A nanobody against an Acetobacter antirepressor domain

The surface under this nanobody was mostly strand, with a little helix and loop, and it mixed aromatic rings with charged side chains. It belonged to an Acetobacter protein containing an antirepressor C-terminal domain.

The target sequence: MPLSQFTRAAHANGFIFKQNGKWNAYSDKVKAGYCYVKFHPYRDRDGDERFSPQVFFTPKGITRLVKITGQH

The starting nanobody: QVQLVESGGGLVQAGDSLTLSCAASGRTSNIYLLGWFRQHPGKEREFVASIDLVLGDIYYADSVKGRFTISRDDVKNMVYLQMNSLKPEDTAVYYCAAIVVSGRGGRLKYDYYWGQGTQVTVSS

The two are predicted to dock like this:
């Protein structure tokens, strides 16, 4: 499954949503162990560094989404 | 709400060690990440180190890797920054930062908190 198709499927199936131009996760999918969030340093437009979140999928989450979409 | 109070700053000589502490209070059970930033005189704030309290990941800025160690005490709600082999370029105000993650309305919500800062001055 191409990355763009995977992202679209994850969005359509309520795993992730877009907020302020970035992907975010639904809390029930994190609690279920399908997704998690990491924070990384990010330099904002004022030049200050701060944290920015990024959503990742677990192997369990990938397997679940593949099963929902019928792809193997 | 979370409150963060830094301590342990001071004046030291190059090559010395210093430990910074950050006490977290309030609704601390939802803290996802604790970290340190610093601001050099006349410059923008920069990242120093972080510890993800949920995943356990630790990250350091390249400029401090191998010299600084971040650690935590969950019982006391403390995070520490052990700074070894200090250099004059480490002179800065050091800020403790926290990220709280909640599931408001079924969506993850991130709230960011900062301490007031503690001054570290490293003389030649």
């Amino acid at each position: 499954m191409p990355l763009s198709q995977f992202t679209r499927a994850a969005h359509a199936n309520g795993f992730i949503f877009k907020q302020n131009g970035k992907w975010n996760a639904y809390s029930d999918k994190v609690k279920a162990g399908y997704c998690y969030v990491k924070f990384h340093p990010y330099r904002d437009r004022d030049g200050d560094e701060r944290f920015s979140p990024q959503v990742f999928f677990t192997p369990k989450g990938i397997t679940r989404l593949v099963k929902i979409t019928g792809q193997h | 709400q979370v409150q963060l109070v830094e301590s342990g700053g001071g004046l030291v000589q190059a090559g010395d060690s210093l430990t910074l502490s950050c006490a977290a209070s309030g609704r601390t059970s939802n803290i996802y990440l604790l970290g340190w930033f610093r601001q050099h005189p006349g410059k923008e704030r920069e990242f120093v180190a972080s510890i993800d309290l949920v995943l356990g990941d630790i990250y350091y800025a390249d400029s401090v890797k191998g010299r600084f160690t971040i650690s935590r005490d969950d019982v006391k709600n403390m995070v520490y920054l052990q700074m070894n082999s200090l250099k004059p370029e480490d002179t800065a105000v050091y800020y403790c930062a926290a990220i709280v993650v909640s599931g408001r309305g079924g969506r993850l919500k991130y709230d960011y908190y900062w301490g007031q800062g503690t001054q570290v001055t490293v003389s030649s």

All structures and outcomes here were computed, and none was confirmed by experiment. Numbering runs sequentially along each chain, without an antibody scheme. Each round made substitutions in the incumbent, the best binder so far, and was judged against it.

Round 1. The I99M+R107I mutations severely compromised predicted affinity. In the binder's CDR3, I99 had rested against target F39 and F51, and R107 against target F17 and Y26. The variant could not be placed reliably, so neither substitution could be singled out.

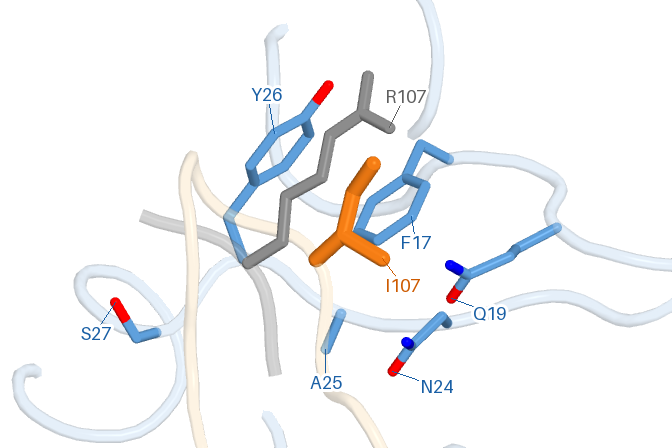
R107I, laid onto the earlier design's pose near target F17 and Y26, with the old side chain gray, the new one orange and target residues blue. Here and below, any dashes link polar atoms that lie close in one sampled model; some don't hold up in repeat predictions, and the text doesn't count them.

Round 2. Here was the deal with L33F+L55H+R107L: it was predicted to bind far worse. Binder L33, in CDR1, had met target F39 and F51, while L55, in CDR2, had met target Y36 and K38. A bulkier ring at 33 might have crowded the site, but R107 was gone again too, and no trustworthy complex emerged.

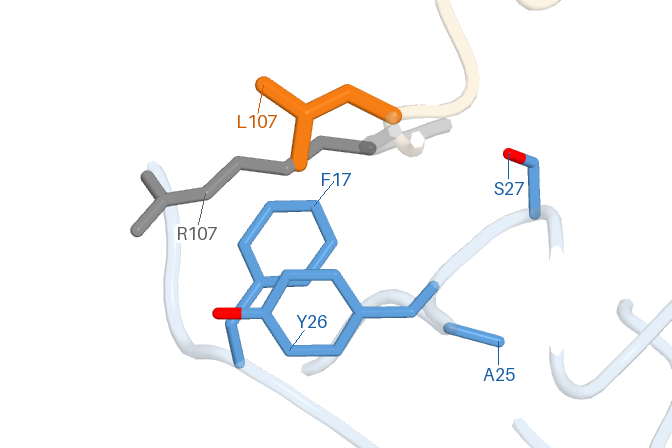
R107L beside target F17, A25, Y26 and S27.

Round 3. Grafting G106R+R107H+L108M onto the incumbent greatly loosened its modelled grip. This CDR3 stretch had held the target through backbone hydrogen bonds, from G106 to target S27 and from L108 to target N24 and A25. Rewriting it may have disturbed that pairing, though the placement was too uncertain to tell.

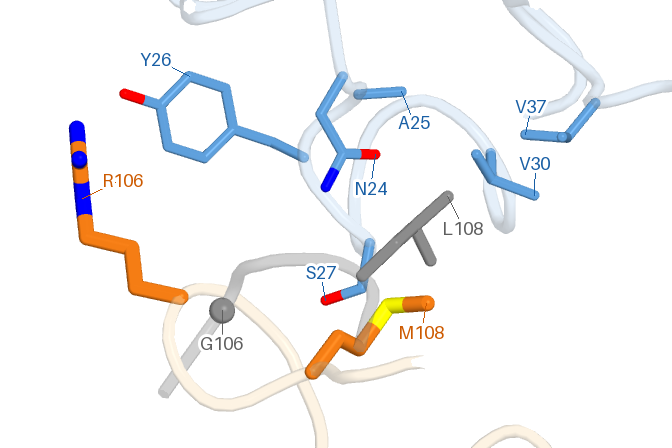
L108M and G106R, laid onto the earlier design's pose near target N24, A25, S27 and V30.

Round 4. Y32R+I99V+Y112Q versus the incumbent: stronger, by prediction. Binder R32 kept the tyrosine's contact with target F39 and its hydrogen bond to the target V37 backbone, and V99 still met both target phenylalanines, F39 and F51. In CDR3, Y112 had only grazed the target, whereas Q112 lay against target R50 and F51 and hydrogen-bonded to the F51 backbone. Binder R107 also gained a hydrogen bond to target Y26. Glutamine's amide was a plausible contributor, but was not tested alone. All three substitutions were carried forward.

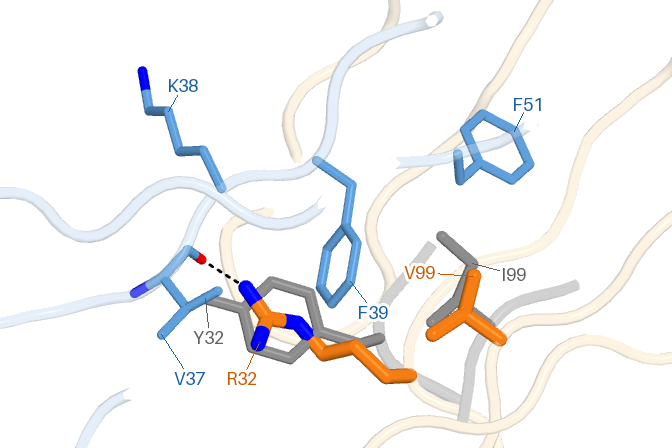
Y32R and I99V with target V37, K38, F39 and F51.

Round 5. The L33V+Q112D mutations left predicted affinity about the same. The smaller V33 still reached target F39 and F51. Binder D112 traded the glutamine's contacts for a salt bridge with target R50, perhaps an even exchange. The incumbent stayed.

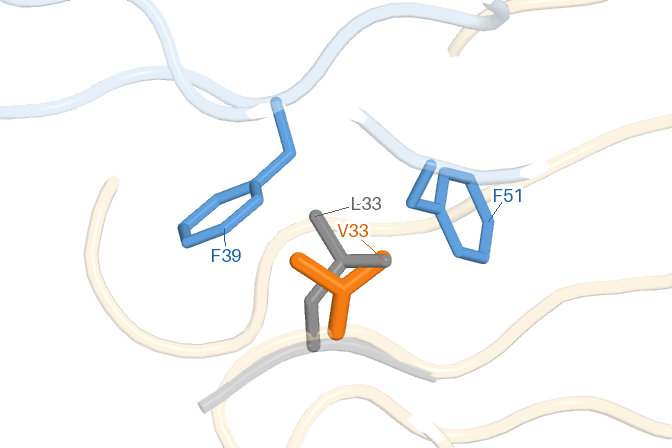
L33V against target F39 and F51.

Round 6. The G35N+D52E+Y59L variant was expected to bind far worse. These CDR1 and CDR2 positions had only brushed the target around V37, K38, F39 and F51, so their contacts did not explain the result, and the variant had no dependable placement. Adding a side chain at the binder's G35 might have strained its fold.

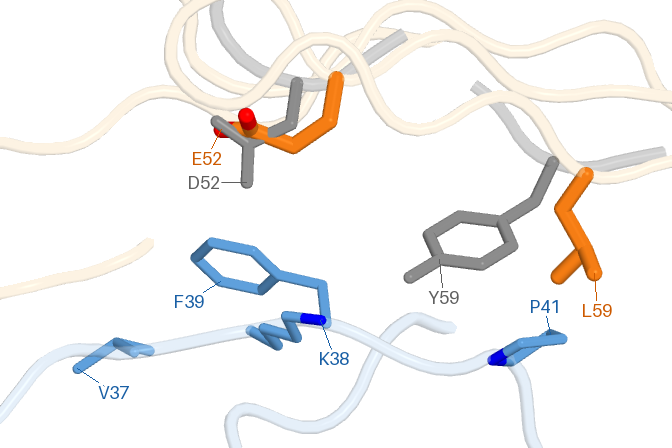
Y59L and D52E near target V37, K38, F39 and P41.

Round 7. Grafting on A97F+R107N+Q112E sharply weakened the modelled grip. Binder A97, at the base of CDR3, had sat just within reach of target F51, possibly with no room for a ring. The contacts of binder R107 and Q112 were also at stake, and no credible complex was found to separate these causes.

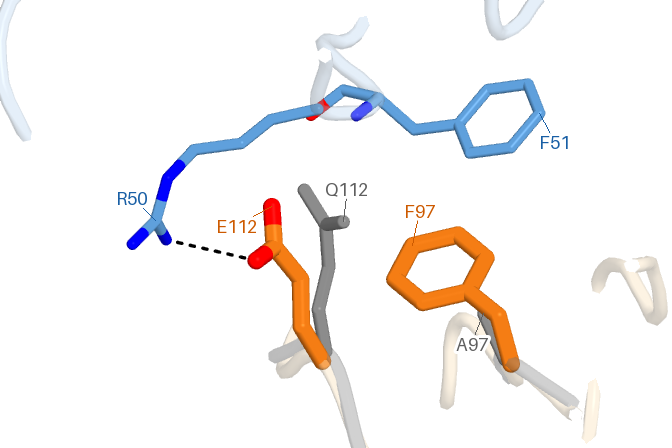
Q112E and A97F beside target R50 and F51.

Round 8. R107S+Q112K versus the incumbent: far weaker in the prediction, and without a reliable placement. Serine offered little surface to cover target F17 and Y26, and a lysine at binder 112 could have been repelled by target R50. Either might have mattered.

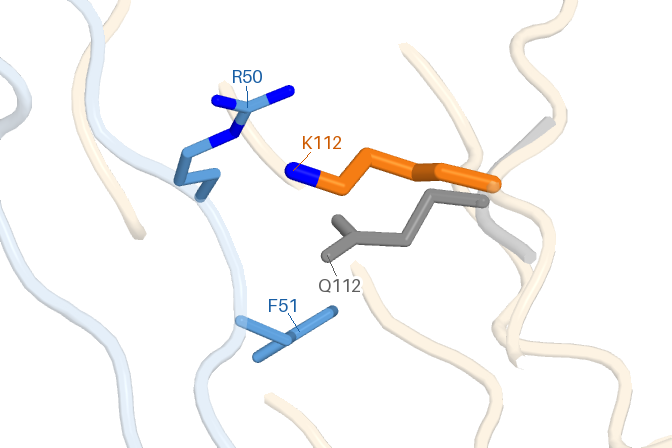
Q112K beside target R50 and F51.

Round 9. The G106E+R107K+L108T mutations largely spared predicted affinity. Binder K107 still lay against target F17 and Y26, without the hydrogen bond to Y26, suggesting that another long, positive side chain could serve. E106 kept the backbone bonds to target S27, though near the like-charged target D28. T108 lost its hold on target A25 and V30, while binder Y110 gained a backbone bond to target Q19. The incumbent stood.

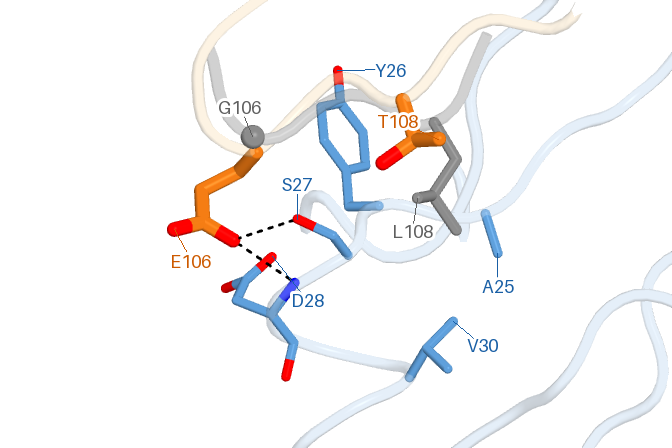
L108T and G106E along target A25, Y26, S27, D28 and V30.

Round 10. Here was the deal with L33V+K109L: it was predicted to bind better. Binder V33 kept the same partners. In CDR3, K109 had touched only target Q19, but L109 also reached target F17, a suitable neighbor for a greasy side chain. Binder L108 and Y110 gained backbone bonds to target N24 and Q19, while R107 lost its bond to target Y26. Round 5 hinted that L33V did little, making K109L the likelier, though unproven, source. This became the incumbent.

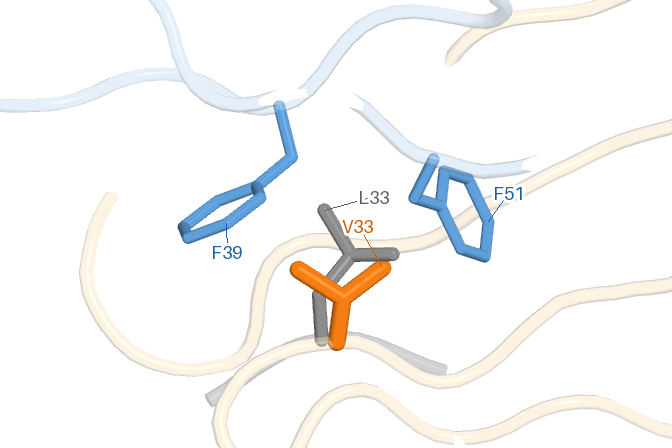
L33V next to target F39 and F51.

Round 11. Grafting N30S+D57E onto the incumbent left its modelled grip essentially unchanged. Binder position 30, in CDR1, made no lasting contact either way. In CDR2, glutamate preserved the aspartate's salt bridge with target K38, so the charge seemed to matter more than the length. Neither was adopted here.

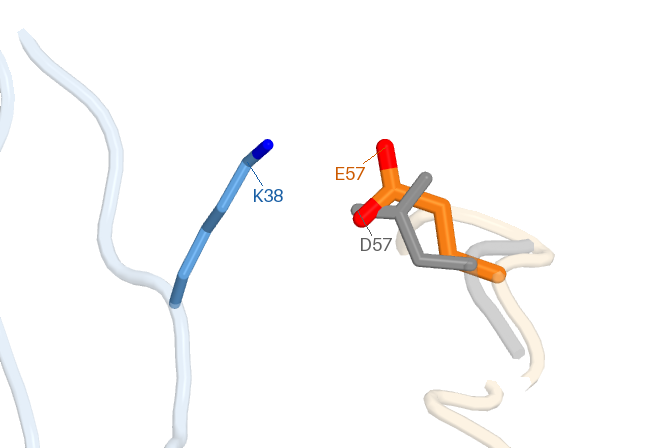
D57E with target K38.

Round 12. N30S+D57E+R107P versus the incumbent: weaker, as computed. Only R107P distinguished this from round 11, so the loss pointed to proline. It still touched target F17 and Y26, and binder G105 gained a backbone bond to target S27, but binder L109 lost target Q19. The rigid ring may have reshaped the loop.

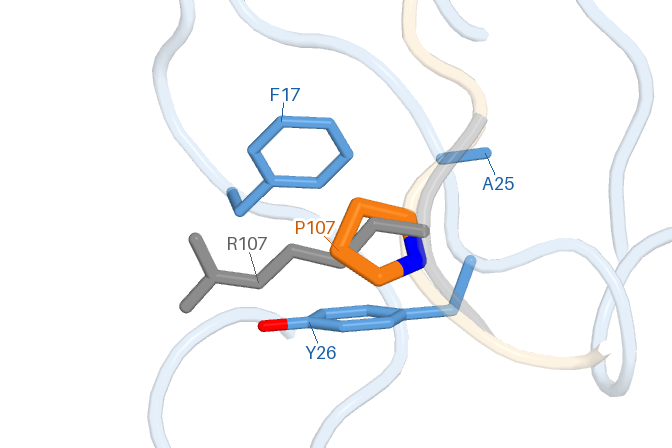
R107P beside target F17, A25 and Y26.

Round 13. The G56E+D57E+S102T mutations boosted predicted affinity. Binder E57 retained the salt bridge to target K38, while position 56 in CDR2 and position 102 in CDR3 had no persistent contact before or after. The contacts did not account for the gain. All three joined the incumbent.

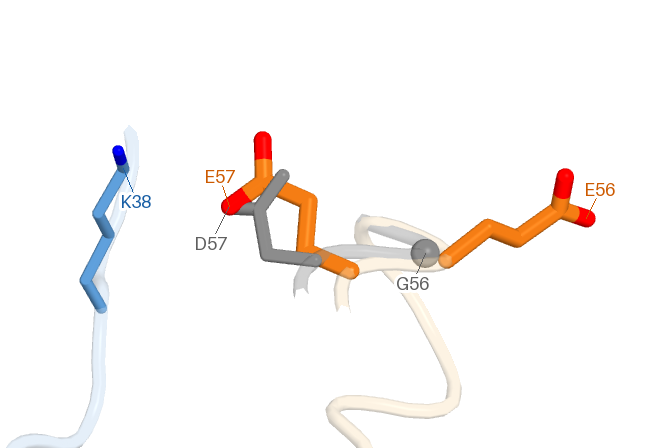
D57E and G56E near target K38.

Round 14. The Y59D+G106W variant was expected to bind worse. Binder W106 kept the backbone pairing with target S27 and added contacts with target Y26 and D28. However, D59 gave up the tyrosine's light touch on target K38, and binder V101 lost target F39. The extra contacts did not make a better design.

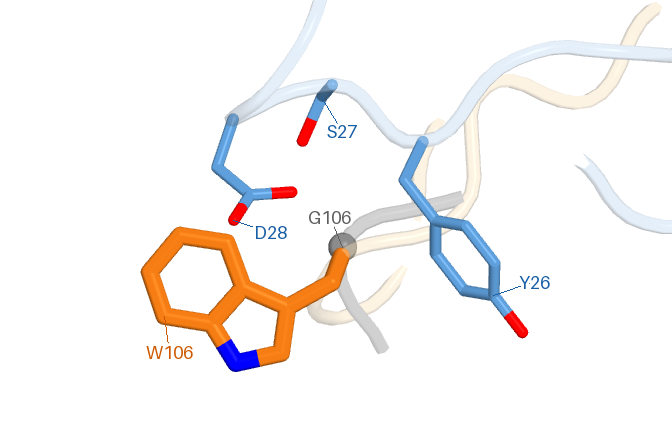
G106W with target Y26, S27 and D28.

Round 15. Grafting on Y59R+R107S+Y110P drastically loosened the modelled grip. Binder Y110 had contacted target Q19, F39 and P53; proline kept only F39 and lost the backbone bond to Q19, perhaps because it has no amide hydrogen. S107 lost target F17, and R59 now touched target H40. The backbone pairing of binder 106 and 108 with target S27 and A25 also vanished, suggesting that CDR3 had peeled back.

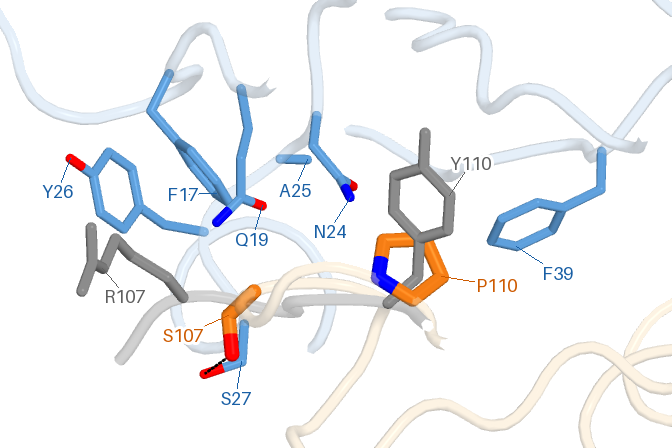
Y110P and R107S near target F17, Q19, Y26 and F39.

Round 16. S50K+E57S+Y59F versus the incumbent: predicted weaker. In CDR2, K50 still met target F51, but S57 lost the salt bridge to target K38 and F59 made no sustained contact. Binder V101 lost target F39, and Y110 shifted from target Q19 toward N24 and V37. The missing charge pair was one plausible cause.

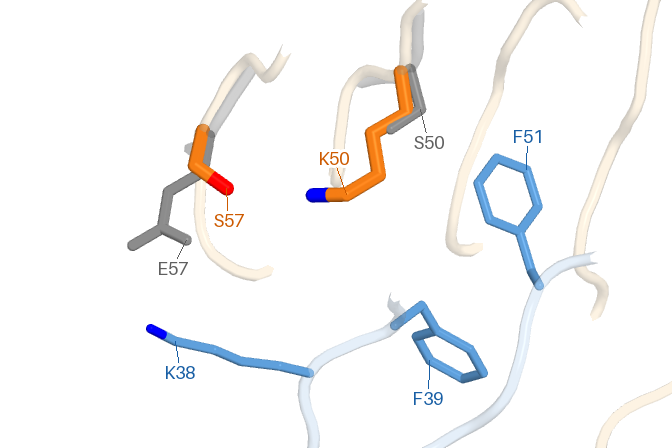
S50K and E57S with target K38, F39 and F51.

Round 17. The R32Y+L53Y+R107P mutations compromised predicted affinity. Binder Y32 and P107 kept their predecessors' partners, and position 53, in CDR2, stayed clear of the target. Yet binder L108 lost target Y26 and V30, and V101 lost target F39. This fit the proline penalty in round 12, although the other substitutions could have contributed.

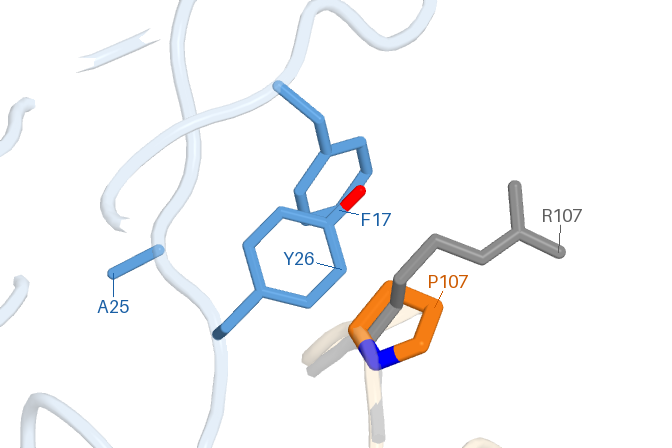
R107P near target F17, A25 and Y26.

The best design overall came from round 13 and carried Y32R+L33V+G56E+D57E+I99V+S102T+K109L+Y112Q. It was predicted to bind far better than the start, with a confidently modelled interface.

Its sequence: QVQLVESGGGLVQAGDSLTLSCAASGRTSNIRVLGWFRQHPGKEREFVASIDLVLEEIYYADSVKGRFTISRDDVKNMVYLQMNSLKPEDTAVYYCAAVVVTGRGGRLLYDQYWGQGTQVTVSS

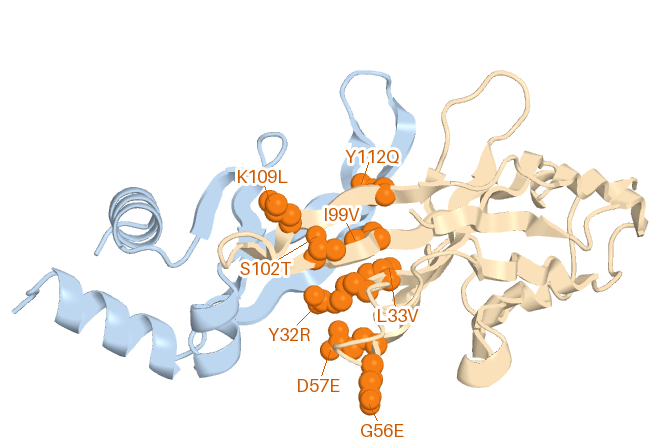
The whole final complex, with the target pale blue, the binder pale orange and side chains that differ from the start as orange spheres.

So what did this target want? The predictions favored nonpolar cover for target F39 and F51, with valine sufficient at binder 33 and 99. The binder's framework residues F37, E44, R45 and F47, never varied, held the target stretch from G47 to F51. They also favored a CDR3 backbone paired with target A25 and S27, a long positive side chain at binder 107, leucine at 109 beside target F17, and tyrosine retained at 110. An acid at binder 57 suited target K38, and glutamine, or apparently aspartate, at 112 suited the area around target R50.

The predictions argued most directly against proline at binder 107, and every replacement there except lysine appeared only in poorer designs. Proline at 110, lysine at 112, rings at 33 or 97, and removing the acid at 57 also looked worth avoiding, though each was tried only alongside other substitutions.